Designing a minibinder for a Streptomyces phosphatase

The target is a low molecular weight phosphatase family protein from Streptomyces.

Target sequence: MHVLFVCTGNICRSPFAERLMRHWLAPLGGTLTLSSAGTHAVQGAAMSAGSARLLRELGADEAEFTSRQLTPQLLASVDLVLAMALEHRRKVVDMSPSHLRRAFTLRELAHLAGQLPADAWPSSAADRWYNIAQLAAAARSLGDPLSPAAYDVIDPYGQGEEAYVHMAHQVVPAVETLVDVTLRRMH

Starting binder sequence: MIDRRRLLFIQLRFADIVSSPEYLEEALEVFEKLYEKYREEFEGSDEEKEFRRELREQRRRLRRLKRKQ

Nothing here comes from experiment: all structures and effects on binding are computational predictions.

1. R4Q scores far below the template, meaning the best design so far, which at this point is the starting binder. R4, in the binder's first helix, only grazes the target's D180, yet with glutamine the binder cannot be placed reliably on the target. The substitution removes a positive charge near an acidic residue, but so faint a contact does not explain so large a drop.

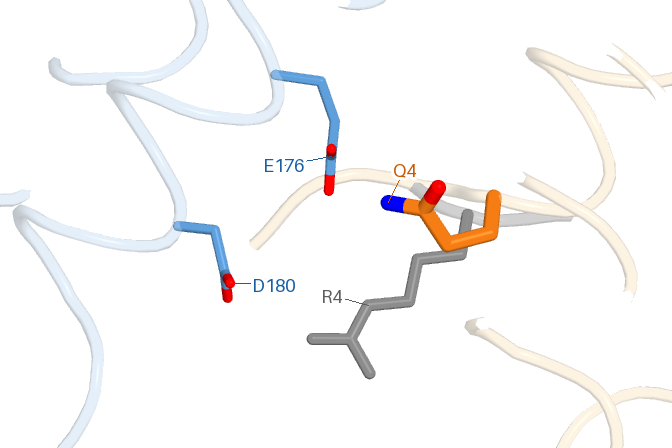
R4Q beside the target's E176 and D180, with the old side chain in gray, the new one in orange and target residues in blue, as in all the close-ups. Only one of the repeated predictions is pictured each time, with dashes for its possible hydrogen bonds; the text goes by what most predictions agree on, which may be fewer bonds.

2. With L7R, predicted binding is much weaker. L7, also in the first helix, rests against the target's W24, and the arginine design has no dependable binding arrangement. A likely reason is that a long, charged side chain is a poor replacement for leucine on this hydrophobic patch.

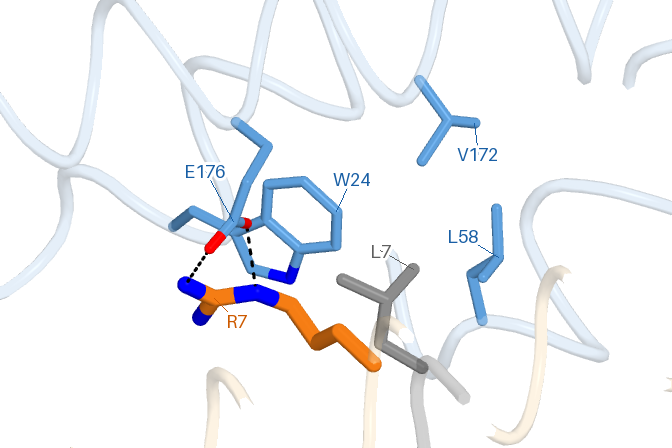
L7R with the target's W24, L58, V172 and E176.

3. L34V sends computed binding sharply down. From the binder's second helix, L34 lies against the target's E176; with valine, the position of the whole binder becomes uncertain. Valine is shorter and branches close to the backbone, so it may fail to reach E176, and it is generally less favorable in a helix.

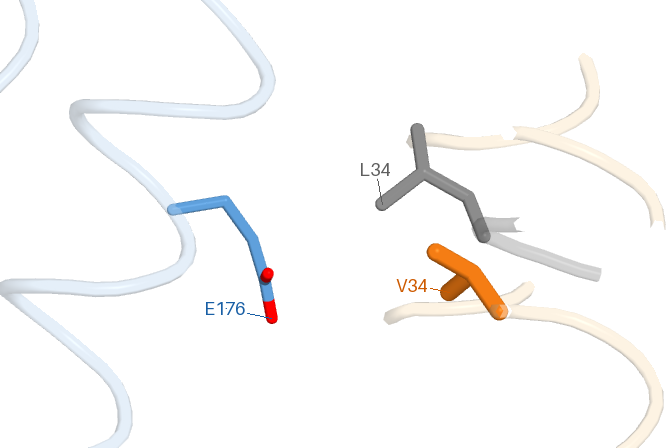
L34V next to the target's E176.

4. R6A+A15E is predicted to bind far more weakly. Both positions are in the first helix, where R6 donates a hydrogen bond to the backbone of the target's E57 and A15 just brushes the target's H169. No trustworthy complex emerges. Alanine cannot make that side-chain bond, and glutamate brings negative charge toward an acid-rich surface, but the two effects cannot be separated.

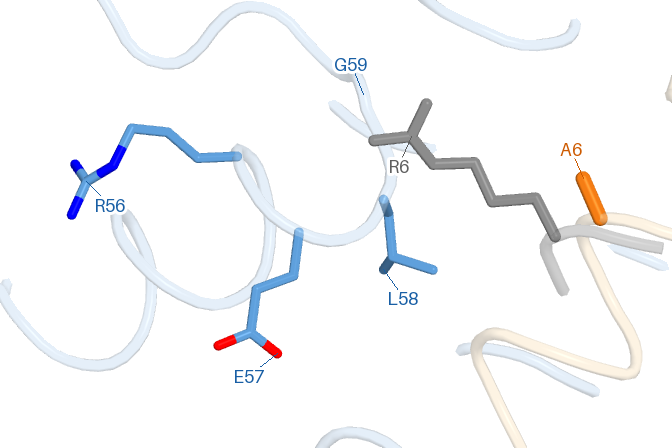
R6A with the target's R56, E57, L58 and G59.

5. Y38G scores below the template. Y38, in the second helix, hydrogen-bonds to the target's E176, and the glycine design is not docked with any certainty. Glycine has no side chain to offer and tends to loosen helices, so either a lost bond or a less stable helix could be responsible.

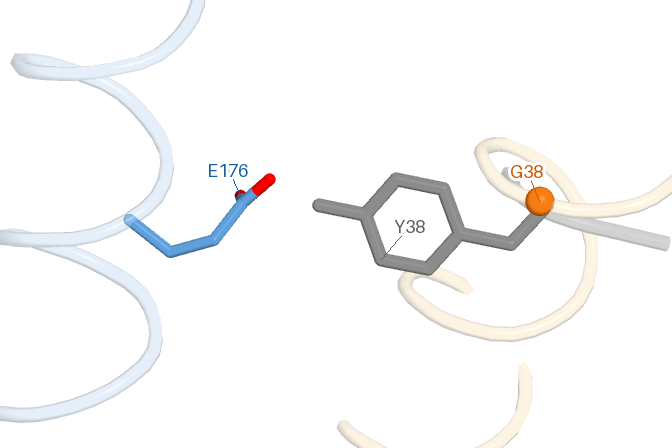
Y38G near the target's E176.

6. The modelled interface deteriorates severely with R6F+V30L. In the template, R6 bonds to the backbone of the target's E57, while V30 in the second helix sits against the target's P173. The new design finds no reliable placement. Phenylalanine cannot donate arginine's hydrogen bond, and leucine adds bulk, but this design alone does not tell us which matters.

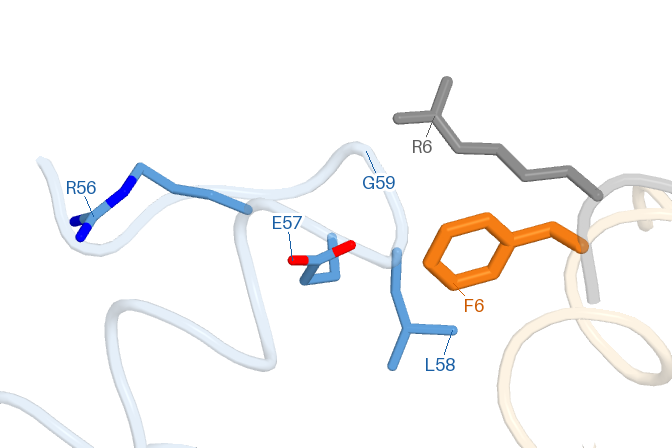
R6F, laid onto the template's pose, with the target's R56, E57, L58 and G59.

7. After A27Q, computed binding goes down steeply. A27 lets the second helix lie close against the target's H169, whereas the glutamine design yields no convincing complex. There is probably too little room here for a longer, polar side chain.

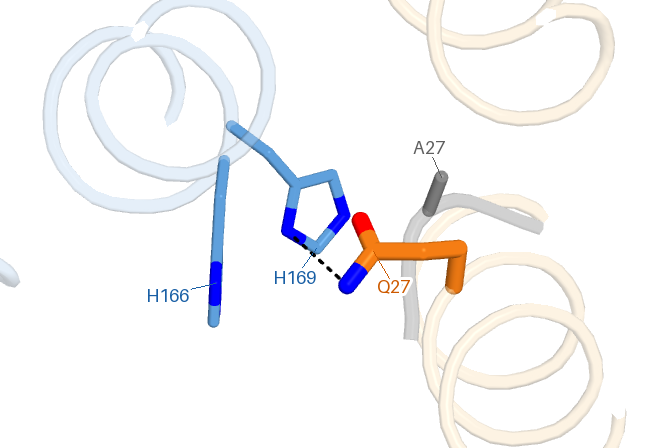
A27Q with the target's H166 and H169.

8. For F14R+K37M, predicted binding is weaker. F14, in the first helix, covers the target's L54, E57, V165, A168 and H169. Arginine stays against L54, bonds to its backbone and forms a salt bridge with E57, but gives up the rest. In the second helix, K37 has salt bridges to the target's E176 and D180, while methionine merely skims T177. Elsewhere, the binder's R4 picks up those salt bridges and L7 reaches E176, but M1 loses its backbone bond to the target's W24 and L34 leaves E176. The new contacts seem not to repay what is lost, though neither substitution can be blamed individually.

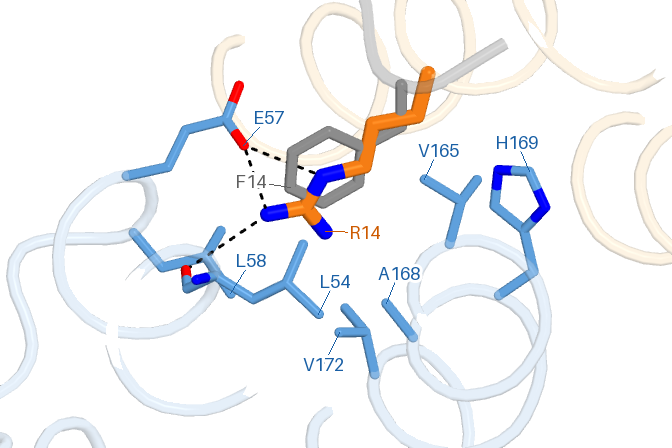
F14R with the target's L54, E57, L58, V165, A168, H169 and V172.

9. S19Y+V30W scores far below the template. S19, in the loop between the binder's helices, holds the target's E162 through both backbone and side-chain hydrogen bonds, and V30 contacts the target's P173. With aromatic rings at both positions, the binding arrangement is unresolved. Tyrosine may spoil the short-range bonding, tryptophan may crowd the interface, or both.

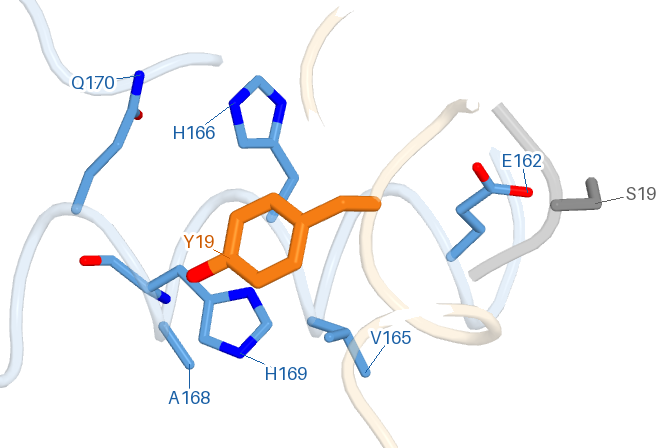
S19Y, laid onto the template's pose, with the target's E162, V165, H166, A168, H169 and Q170.

10. K37D is predicted to bind much more weakly. The binder's lysine lies against the target's E176 and pairs with both E176 and D180; the aspartate design cannot be positioned reliably. Charge reversal is the natural inference, since attraction to these acids would turn into repulsion.

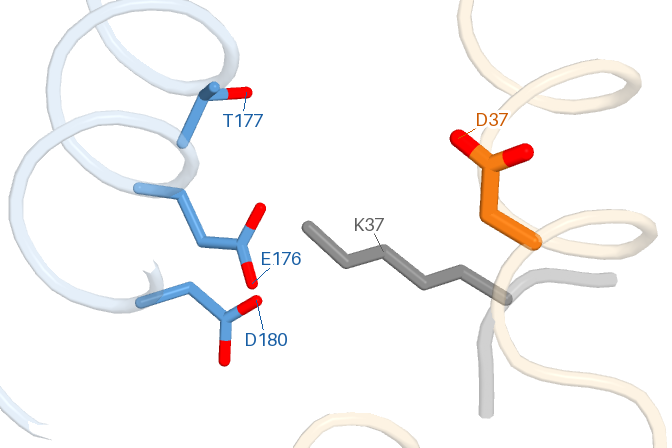
K37D with the target's E176, T177 and D180.

11. With V30L alone, the modelled interface improves greatly, and this design becomes the template. Valine sits against the target's P173, whereas leucine makes light contact across R107, H169, Q170 and P173. The binder's R4 gains salt bridges to the target's E176 and D180, and Q11 gains a backbone hydrogen bond with H169. M1 loses its bond to the target's W24, and K37 no longer nestles against E176. Leucine's own contacts are too slight to explain the gain, which may come from better seating of the whole binder. The result also points to R6F as the liability in design 6.

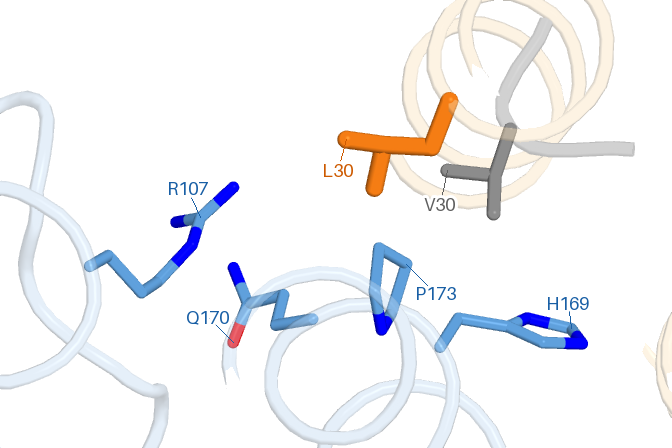
V30L with the target's R107, H169, Q170 and P173.

12. L30R drives computed binding far down. Leucine's light contacts around the target's Q170 and P173 give way to a complex too uncertain to interpret. Arginine is longer and would bring a positive charge near the target's R107, so crowding and repulsion are both plausible.

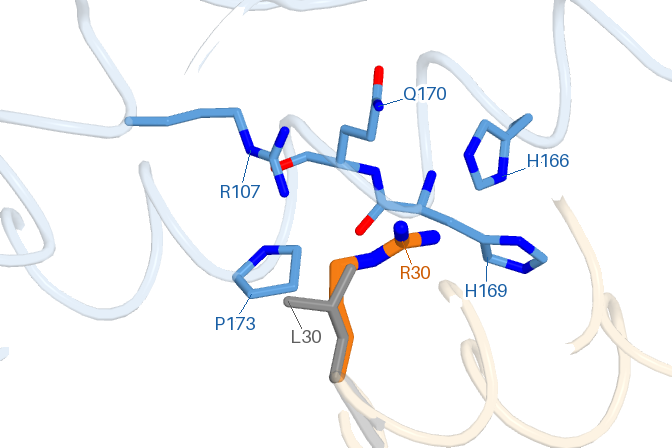
L30R, laid onto the template's pose, with the target's R107, H166, H169, Q170 and P173.

13. F14L+A15L is predicted to bind more tightly, and both substitutions are carried forward. L14 keeps phenylalanine's contacts with the target's L54 and V165 but drops those with E57 and H169. Next door, L15 presses against H169, which alanine hardly reaches. The binder's R6 regains its bond to the E57 backbone, L30 settles on Q170, and K37 again lies against E176. In exchange, R4 loses its salt bridge to E176, Q11 draws back from H169, and V18 from E162. The leucines may share this surface better than one large ring and one small side chain, but the credit belongs to the pair.

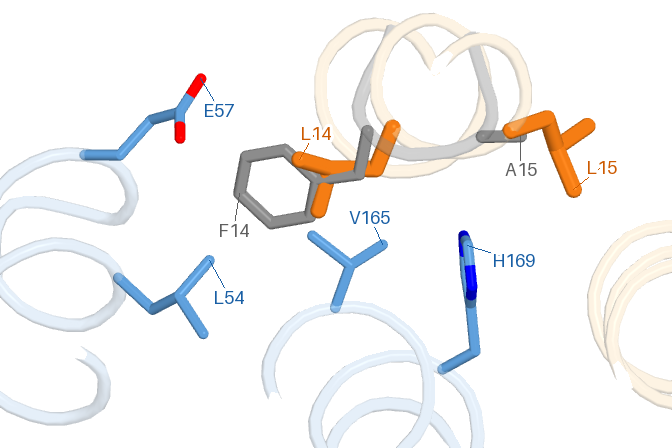
F14L+A15L with the target's L54, E57, V165 and H169.

14. V18Y scores above the template and replaces it. From the binder's loop, valine only skims the target's E162, V165 and H169. Tyrosine lies against V165, H166 and H169, hydrogen-bonding to the backbone of the first two and also to H169. The binder's Q11 returns to H169 and I17 reaches E162, although S20 loses its backbone bond to E162. A ring with a hydroxyl group probably suits this spot because it fills unused space while also providing polar bonds.

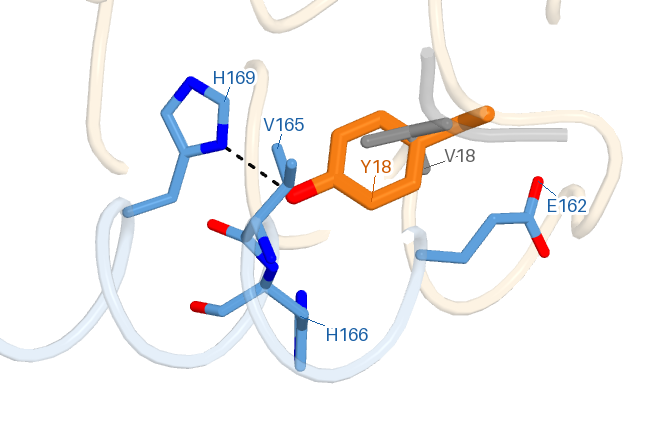
V18Y with the target's E162, V165, H166 and H169.

15. R4Y leaves predicted binding about the same, so the template is kept. Arginine's salt bridge to the target's D180 is exchanged for a tyrosine that rests on E176 and hydrogen-bonds to it, and the binder's S20 recovers its bond to E162. The trade appears even. Position 4 therefore need not be positive in this template, and the failure of glutamine in the starting binder remains unexplained.

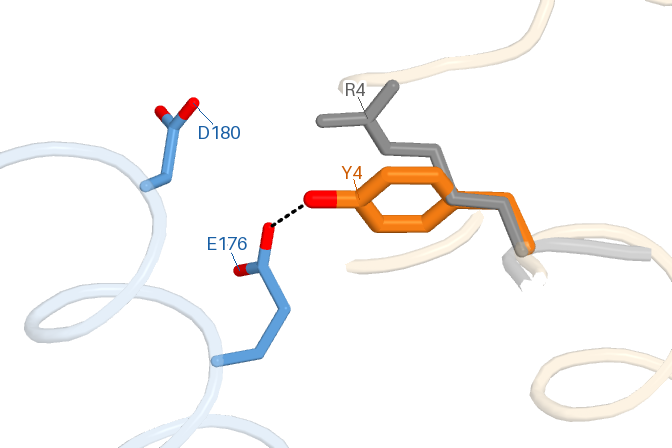
R4Y with the target's E176 and D180.

The best design overall is design 14, which carries F14L+A15L+V18Y+V30L. It scores far above the starting binder, and its interface is modelled with confidence.

Final binder sequence: MIDRRRLLFIQLRLLDIYSSPEYLEEALELFEKLYEKYREEFEGSDEEKEFRRELREQRRRLRRLKRKQ

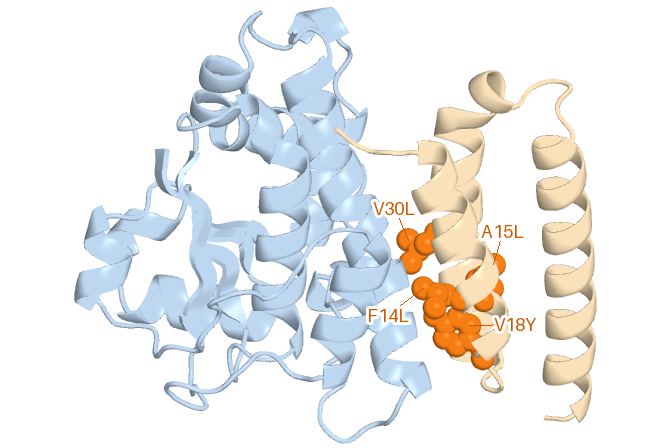
The final complex, with the target in pale blue, the binder in pale orange and the side chains that differ from the start as orange spheres.

On this target, the predictions favor nonpolar packing bordered by hydrogen bonds and salt bridges. The binder's I2, L7, I10 and L14 cover the target's W24, L54, L58, V165, V172 and V179. Around the target's H169, the preferred set is leucine at 15 (tested only together with L14), tyrosine at 18 and a small alanine at 27. Leucine is also favored at 30, against the target's Q170, and at 34, against E176.

Among polar contacts, the best model keeps the binder's R6 on the target's E57 backbone, S19 on E162, and E26 on R107, H166 and Q170, although E26 is never varied. The target's acidic E176 and D180 favor a positive side chain at 37 and a tyrosine at 38, with either arginine or tyrosine at 4.

The predictions argue against arginine at 7 or 30, aspartate at 37, glutamine at 4 or 27, valine at 34 and glycine at 38. Removing R6 also looks risky, though it is only tested alongside other substitutions.